# A nanobody against ribosomal protein bS18

A surface that mixes exposed hydrocarbon with charges of both signs poses a double problem: a binder must cover the greasy parts without leaving the polar groups beside them short of partners. The small ribosomal subunit protein bS18 from Actinomycetes presents such a surface, here to a nanobody. All structures and outcomes that follow are model predictions, and none is an experimental measurement.

Target sequence: MPSERRTRDRKPPRRFANPLGEADHVDYKDVDLLRRFLSEKGKIRSRRVTRITARQQRLVAAAVKNAREMALLPYPGPHSGR

Starting nanobody: EVQLVESGGGLVQPGGSLRLSCAASGRTSSIQVMAWFRQAPGQEREFVAGINWDSGTTLYADSVRGRFTNSRDNSKNTLYLQMNSLRAEDTAVYYCAAQVYFYYGRGNIEYYFQYWGQGTLVTVSS

Folding the sequences together gives this model.
Amino acid sequence: MPSERRTRDRKPPRRFANPLGEADHVDYKDVDLLRRFLSEKGKIRSRRVTRITARQQRLVAAAVKNAREMALLPYPGPHSGR
Amino acid sequence: EVQLVESGGGLVQPGGSLRLSCAASGRTSSIQVMAWFRQAPGQEREFVAGINWDSGTTLYADSVRGRFTNSRDNSKNTLYLQMNSLRAEDTAVYYCAAQVYFYYGRGNIEYYFQYWGQGTLVTVSS
Repeated sequence: MPSERRTRDRKPPRRFANPLGEADHVDYKDVDLLRRFLSEKGKIRSRRVTRITARQQRLVAAAVKNAREMALLPYPGPHSGR
Repeated sequence: EVQLVESGGGLVQPGGSLRLSCAASGRTSSIQVMAWFRQAPGQEREFVAGINWDSGTTLYADSVRGRFTNSRDNSKNTLYLQMNSLRAEDTAVYYCAAQVYFYYGRGNIEYYFQYWGQGTLVTVSS
């Protein structure tokens, strides 16, 4: 009987690996880490893709802004990241 | 080409102040960011402060925030680092660095800077 209710919404086989874990700060100088949160166009990816918390997303956004000001990451555009 | 020359290093007591200068010459119109790094004996070189040359926006390492002030004089193409409330752990060789093109590689933040000065020694000791 209960088998008809499984698999309607796909769940990950295990928990999603939050790449930041329980981190409460994000270093704008860690450019390799920050690049993992950007699309090829240089935009910050949505939380569905990044699998981080809403709070961590705000920390990433702040770190990316600082990194862009230091010319460590590109601003969004047609050839950002490429 | 950009040439960077630091000056202002020396011996200072804990709690004291020191002002570093970095004069840039050559193709200075190409500079996008200038920064200070430091390296203590036996340690990796670390970022201290950076400034976007156009906007003047300055960012600091957490260890120096509130004590160090980065500033620039565009008419002299000179970067300054005012260091206040100095501590023993601030003892290091301080390097000026300039970024003139975007670095697409991987690695530590220092790889994003193409030009470097010779360094100036700051010793904080009683």

Residues are numbered sequentially along each chain, without an antibody numbering scheme. The site includes the target's Tyr28, Lys29, Val31, Asp32 and Arg35, together with Asn66 and the stretch from Glu69 to Pro74, where a helix gives way to a loop. The nanobody meets it mainly through two binding loops, CDR2 and CDR3.

Every swap is in the nanobody. Each variant is made from the parent, the best design so far, and compared with it.

## The CDR2 and CDR3 faces

The Leu59Ile + Phe102Tyr + Tyr103Asn + Gly107Asp variant is predicted to associate far less readily than the parent. In the parent, Leu59 rests against the target's Tyr28, Asn66 and Met70, while Phe102 covers its Ala71 to Pro74. The variant cannot be placed reliably, so its contacts are unknown. One possible cost is that Asp107 brings negative charge near the target's Asp32.

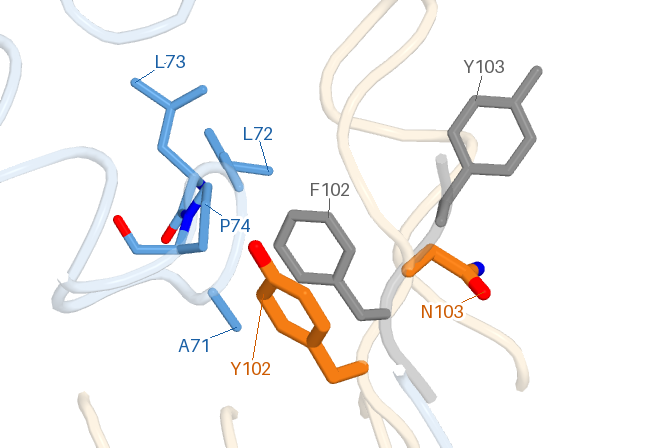
Phe102Tyr and Tyr103Asn near the target's Ala71 to Pro74, with old side chains gray, new ones orange and target residues blue. Throughout, dashed lines are the polar contacts of just the one model drawn; the text follows the consensus of the predictions, so the two can differ.

For Gly50Arg + Asn52Gly + Leu59Ile, the predicted consequence is a large loss in complex formation, with no dependable binding geometry. Glycine cannot supply the side-chain hydrogen bond that Asn52 makes to the backbone of the target's Glu69. Arginine may also be too bulky where Gly50 just grazes the target's Met70.

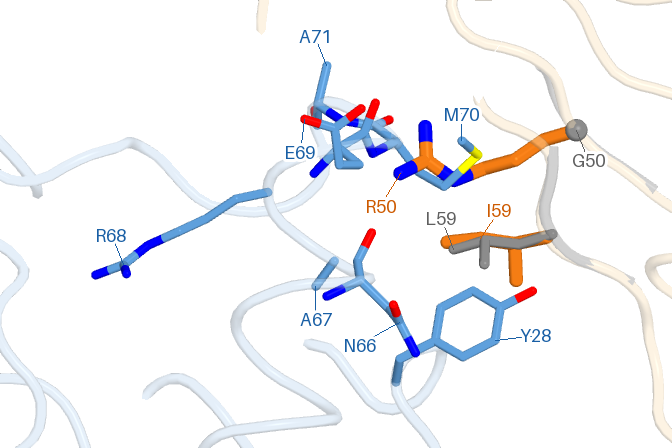
Leu59Ile and Gly50Arg, laid onto the parent's pose, near the target's Tyr28 and Asn66 to Ala71.

Against the target, the Phe102Tyr + Asn108Ser form is predicted to perform on a par with the parent, which is retained. Tyr102 covers the same stretch as phenylalanine and adds a hydrogen bond to the backbone of the target's Leu72. Neither residue at 108 makes a lasting contact. A new hydrogen bond need not pay, perhaps because its partners must first give up water.

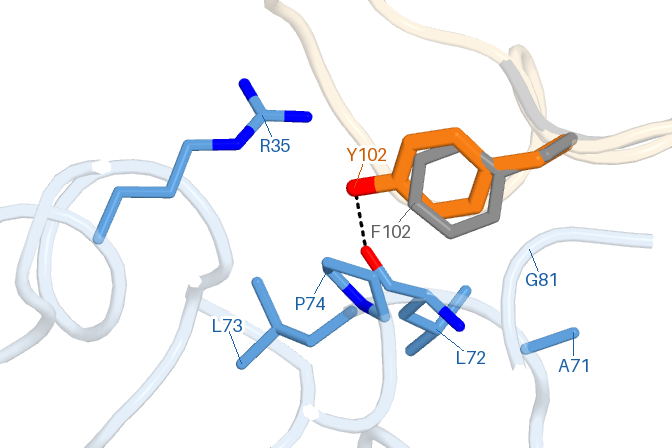
Phe102Tyr beside the target's Arg35 and Ala71 to Pro74.

Gly50Val + Thr57Arg + Leu59Thr gives a variant expected to associate much less readily, and its placement is uncertain. The parent's Thr57 both touches and hydrogen-bonds to the target's Glu69. Arginine could in principle pair with that carboxylate, but any benefit may be outweighed by crowding at 50 or by shortening Leu59.

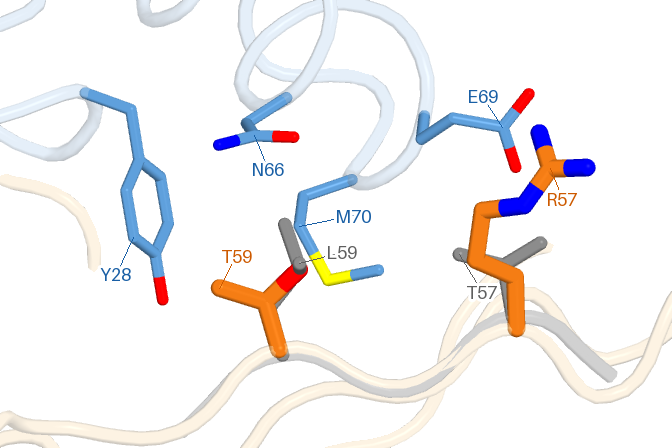
Leu59Thr and Thr57Arg, laid onto the parent's pose, with the target's Tyr28, Asn66, Glu69 and Met70.

Leu59Asp + Gln99Tyr brings a large predicted loss, and no convincing complex emerges. Aspartate would put a charge against the target's Tyr28 and Met70, where leucine offers hydrocarbon. Tyrosine, meanwhile, substitutes a bulky ring for the glutamine that hydrogen-bonds to the backbone of the target's Ala71. Either could be responsible.

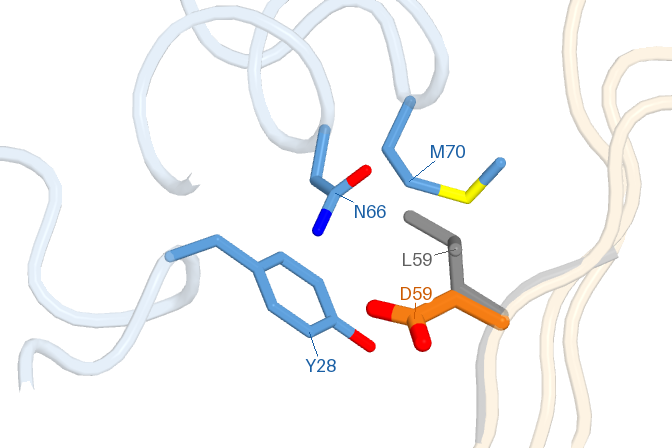
Leu59Asp, laid onto the parent's pose, against the target's Tyr28, Asn66 and Met70.

## The target's helix end and its neighbors

The Val33Thr + Gln99Ile + Tyr112Arg form is predicted to outperform the parent and takes its place. Thr33, similar to valine in shape, keeps contact with the target's Met70 and adds a hydrogen bond to its backbone. Ile99 exchanges a hydrogen bond for nonpolar contact with the target's Ala71.

Arg112 still lies against the target's Val31 and Leu72. It gives up tyrosine's hydrogen bond to Arg35, now a like-charged neighbor, and forms a salt bridge with Asp32. The binder's Tyr104 also gains a backbone hydrogen bond to Arg35. No swap can be credited alone.

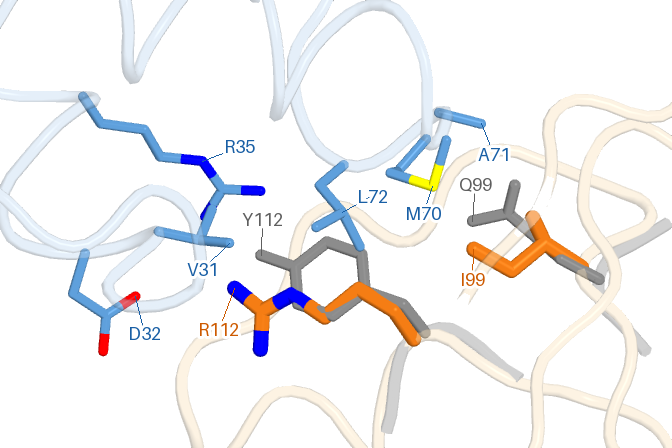
Tyr112Arg and Gln99Ile among the target's Val31, Asp32, Arg35 and Met70 to Leu72.

The Thr57Phe + Phe102Tyr variant is predicted to associate more readily and becomes the parent. Phe57 forfeits a hydrogen bond to the target's Glu69 but still lies against that residue. Tyr102 leaves the target's Ala71, keeps Leu72 to Pro74, and hydrogen-bonds to Arg35. Since Phe102Tyr earlier accompanied no change, the gain may come from Phe57, from the hydroxyl's new partner, or from both.

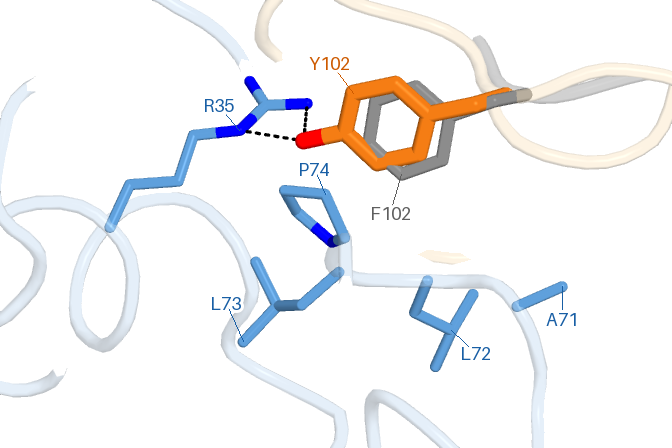
Phe102Tyr with the target's Arg35 and Ala71 to Pro74.

With Phe57Gly + Leu59Tyr + Ile109Trp + Arg112Tyr, predicted complex formation suffers greatly, and the nanobody finds no settled position. Glycine removes the ring beside the target's Glu69, and tyrosine removes the salt bridge to its Asp32. Larger aromatics may also overfill the spaces held by Leu59 and by Ile109, which touches the target's Lys29 and Leu72.

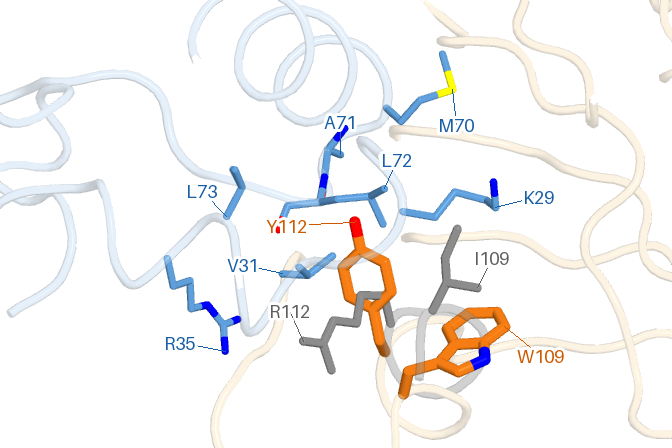
Arg112Tyr and Ile109Trp, laid onto the parent's pose, near the target's Lys29, Val31, Arg35 and Leu72.

Asn52Tyr + Gly105Asn + Arg106Leu performs far worse than the parent in prediction, leaving the geometry unresolved. In this parent, Asn52 hydrogen-bonds to both backbone and side chain of the target's Glu69, an arrangement tyrosine is unlikely to copy. The other swaps alter Gly105, whose backbone bonds to the target's Arg35, and remove the positive charge of Arg106 from beside its Asp32.

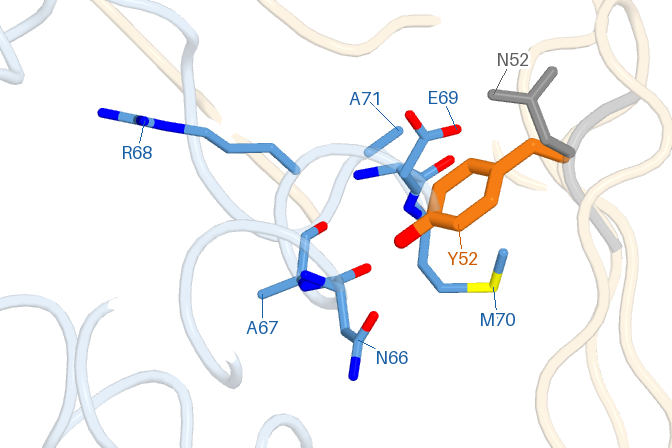
Asn52Tyr, laid onto the parent's pose, beside the target's Asn66 to Ala71.

## The CDR3 backbone and the target's Arg35

The Tyr104Asp + Gly105Trp + Gly107Tyr variant is modelled as associating far less readily, without a trustworthy pose. All these positions use their backbone in the parent: 104 and 105 hydrogen-bond to the target's Arg35, and 107 to its Asp32. Such bonds depend on loop shape, which large rings in place of glycines could plausibly distort.

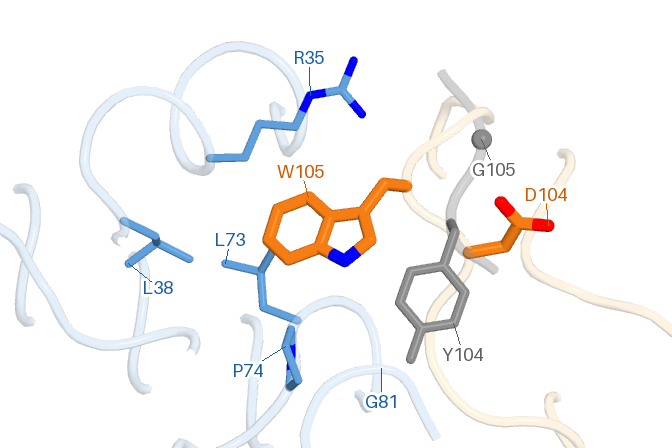
Gly105Trp and Tyr104Asp near the target's Arg35, Leu38, Leu73 and Pro74.

The computed result of Thr33Ala + Asn52Glu + Tyr102Phe + Tyr103Thr is a large loss, with no reliable placement. The swaps strip away the hydroxyls that bond to the target's Met70 backbone and Arg35, and alter residue 103, whose backbone also bonds to Arg35. Glu52 would additionally face the like charge of the target's Glu69.

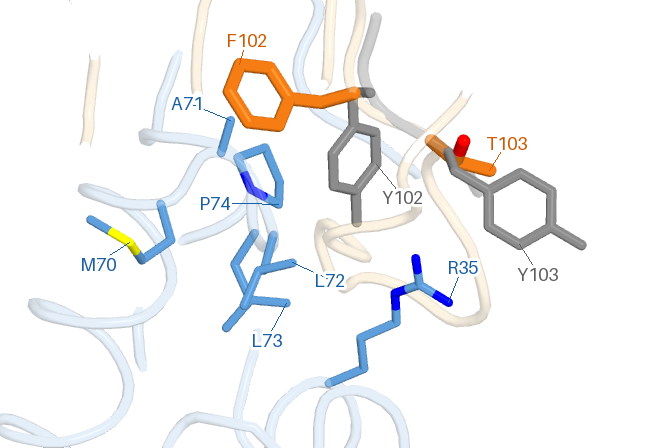
Tyr102Phe and Tyr103Thr, laid onto the parent's pose, with the target's Arg35 and Met70 to Pro74.

## Around the target's Met70

Thr33Val + Phe57Leu + Ile99Met is expected to fare much worse than the parent, and its contacts cannot be assigned. Valine loses the hydroxyl that bonds to the target's Met70 backbone, while the other swaps reshape the surfaces meeting its Glu69 and Ala71. Because Val33 served in the starting design, the missing hydroxyl alone seems an insufficient explanation.

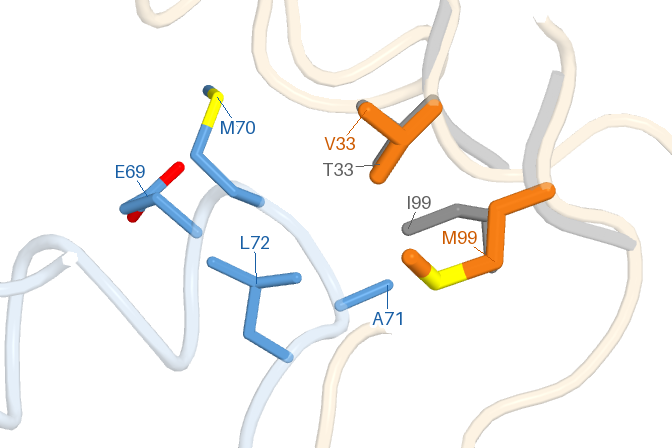
Thr33Val and Ile99Met, laid onto the parent's pose, along the target's Glu69 to Leu72.

For Gly50Val + Ile51Val + Leu59Met + Ile99Thr, predicted association is far weaker and the pose indeterminate. The parent's residues 50 and 51 only brush the target's Met70, Leu59 lies firmly against it, and Ile99 meets the adjacent Ala71. These modest-looking swaps together reshape the cradle around the methionine, suggesting that shape matters as well as hydrophobicity.

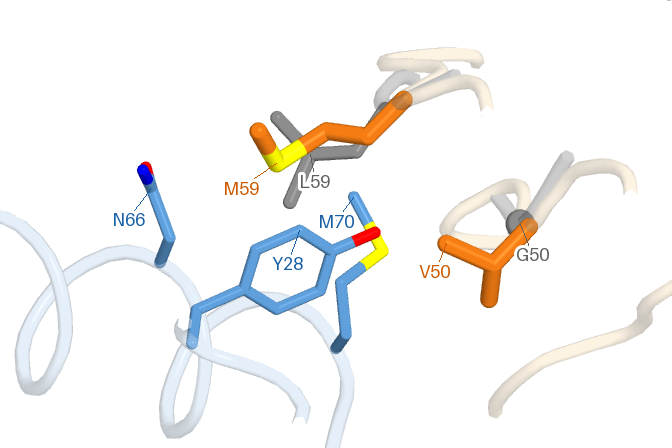
Leu59Met and Gly50Val near the target's Tyr28, Asn66 and Met70.

Leu59Phe + Tyr102Lys + Tyr104Asp + Arg106Ile produces a steep predicted loss and no well-defined complex. Lysine replaces the ring covering the target's Leu72 to Pro74 and would bring positive charge toward its Arg35. The variant also enlarges Leu59 and removes the arginine beside the target's Asp32, so the cause cannot be localized.

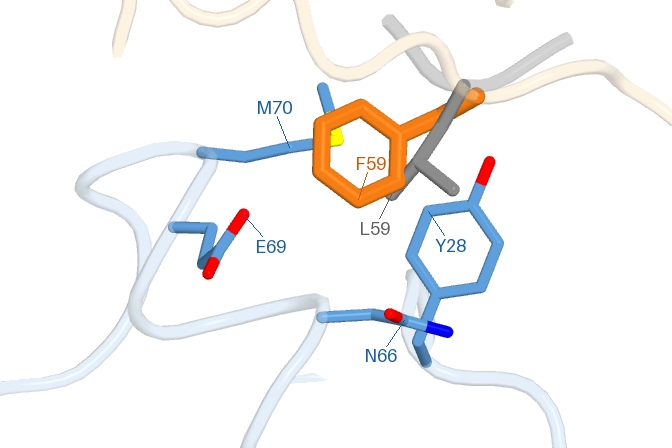
Leu59Phe with the target's Tyr28, Asn66, Glu69 and Met70.

The Gln32Asn + Leu59Phe + Tyr102Phe + Gly105Pro form is predicted to perform far worse, though here the contacts can be read. Phe59 keeps leucine's partners and adds the target's Glu69, and the binder's Phe47 reaches Met70. The shorter Asn32 of the binder, however, scarcely meets the target's Ala71.

CDR3 rearranges: Pro105 loses its hold on the target's Arg35, Phe102 retains only Ala71, and Tyr104 moves onto Leu72 and Leu73. The salt bridge from Arg112 to the target's Asp32 disappears. Proline's constrained backbone is a plausible cause, and the added contacts evidently do not compensate.

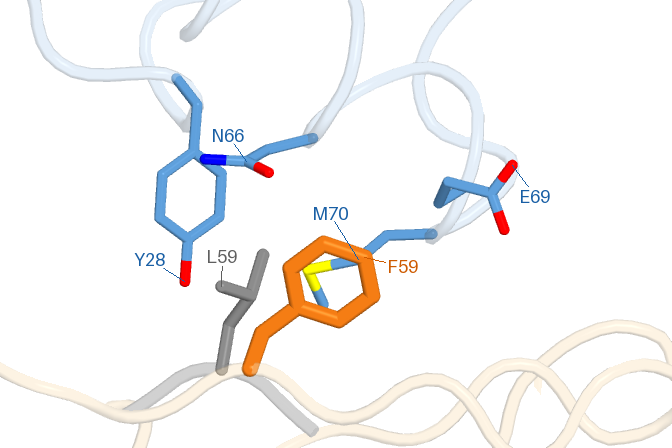
Leu59Phe against the target's Tyr28, Asn66, Glu69 and Met70.

## The target's Val31, Asp32 and Arg35

The Phe57Val + Ile99Arg + Tyr102Phe + Arg112Tyr variant associates far less readily in the model, which cannot place it with confidence. It reduces the side chain beside the target's Glu69 and removes the groups that bond to Arg35 from 102 and Asp32 from 112. Arg99 may also be ill suited to the small, nonpolar Ala71 of the target.

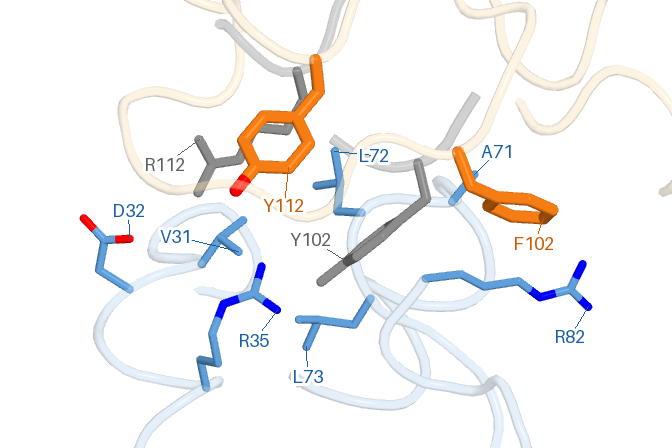
Arg112Tyr and Tyr102Phe near the target's Val31, Asp32, Arg35 and Ala71 to Leu73.

Tyr101Arg + Tyr104Arg + Gly105Ala + Arg112Tyr yields a predicted gain in complex formation, and this variant becomes the parent. Tyr112 keeps contact with the target's Val31 and Leu72, trading the Asp32 salt bridge for a hydrogen bond to Arg35 and relieving a like-charge pairing. Ala105 preserves the backbone bond to Arg35.

Arg104, however, loses its backbone bond and lies against the target's Arg35 despite their shared charge. Residue 101 has no stable contact before or after, and the binder's Gln32 loses touch with the target's Ala71. The contacts do not fully explain the gain, but they suggest that the salt bridge is dispensable.

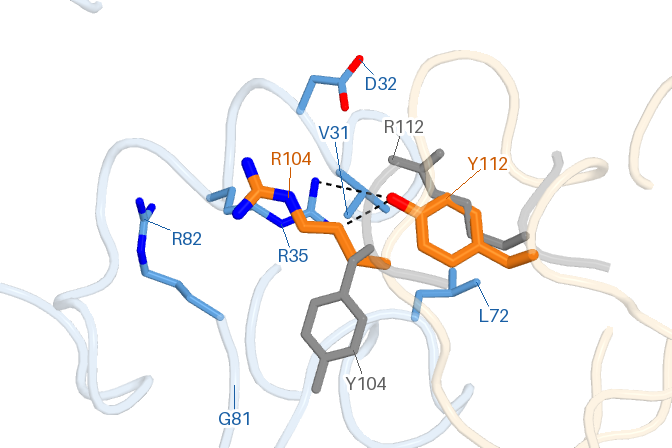
Arg112Tyr and Tyr104Arg with the target's Val31, Asp32, Arg35 and Leu72.

Against the target, Arg104Asp + Ile109Val is predicted to do far worse than the parent, with no secure pose. Aspartate might seem the natural partner for the target's Arg35, yet every variant carrying Asp104 has fared poorly. It may disturb the loop, or valine may be too short to span the target's Lys29 and Leu72 as Ile109 does.

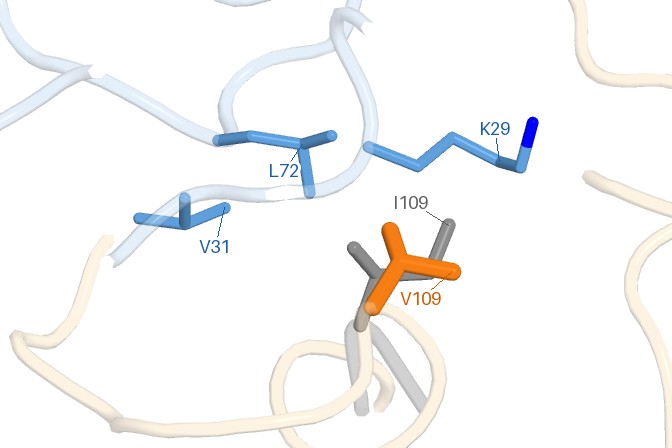
Ile109Val beside the target's Lys29, Val31 and Leu72.

The Ile51Met + Phe57Leu + Arg104Phe + Tyr112Leu variant is expected to associate much less readily, and its orientation is unresolved. Leu112 cannot hydrogen-bond to the target's Arg35 as tyrosine does, and Leu57 offers less surface to its Glu69. Any relief from removing the like charge at 104 appears insufficient.

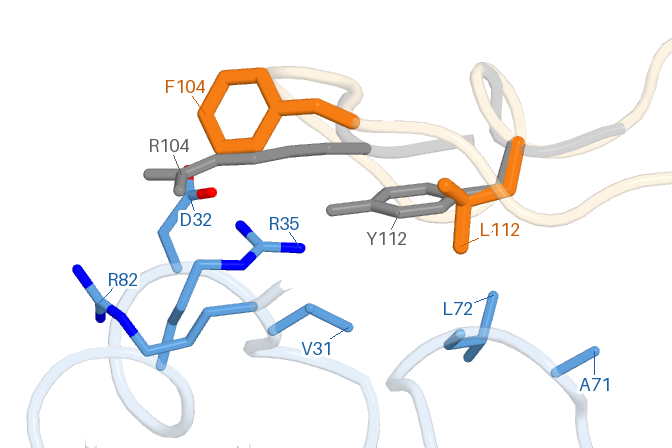
Tyr112Leu and Arg104Phe, laid onto the parent's pose, near the target's Val31, Asp32, Arg35 and Leu72.

## The whole interface

The best design overall carries Val33Thr + Thr57Phe + Gln99Ile + Tyr101Arg + Phe102Tyr + Tyr104Arg + Gly105Ala, with residue 112 returned to its original tyrosine. It is predicted to bind far better than the starting nanobody, through a confidently modelled interface.

Final nanobody: EVQLVESGGGLVQPGGSLRLSCAASGRTSSIQTMAWFRQAPGQEREFVAGINWDSGFTLYADSVRGRFTNSRDNSKNTLYLQMNSLRAEDTAVYYCAAIVRYYRARGNIEYYFQYWGQGTLVTVSS

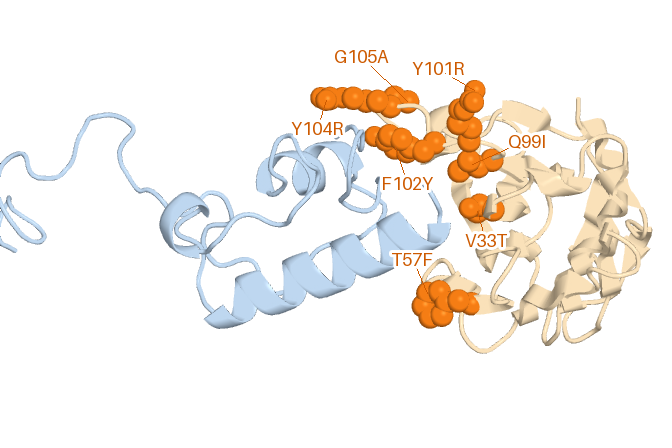
The final complex, with the target pale blue, the binder pale orange and side chains that differ from the start as orange spheres.

The predictions favor closely fitted nonpolar side chains: Leu59 against the target's Tyr28, Asn66 and Met70, Ile99 against Ala71, and Ile109 against Lys29 and Leu72, with the binder's framework Phe47 also meeting Lys29. At the target's helix end they favor the small hydrogen-bonding residues Thr33 and Asn52, facing Met70 and Glu69, with Phe57 alongside.

In CDR3, the favored design has Tyr102 and Tyr112, whose rings cover hydrophobic target residues while their hydroxyls engage Arg35. Small residues at 105 (glycine or alanine) and 107 (glycine) leave the backbone able to reach the target's Arg35 and Asp32, and arginine is tolerated at 104.

The predictions disfavor variants that replace Leu59, Asn52 or Ile109, enlarge Gly50, put aspartate at 104, or introduce bulk or proline at 105. Since no swap was made alone, these are patterns across combinations, and they point to preserving fit and loop shape ahead of pairing every charge.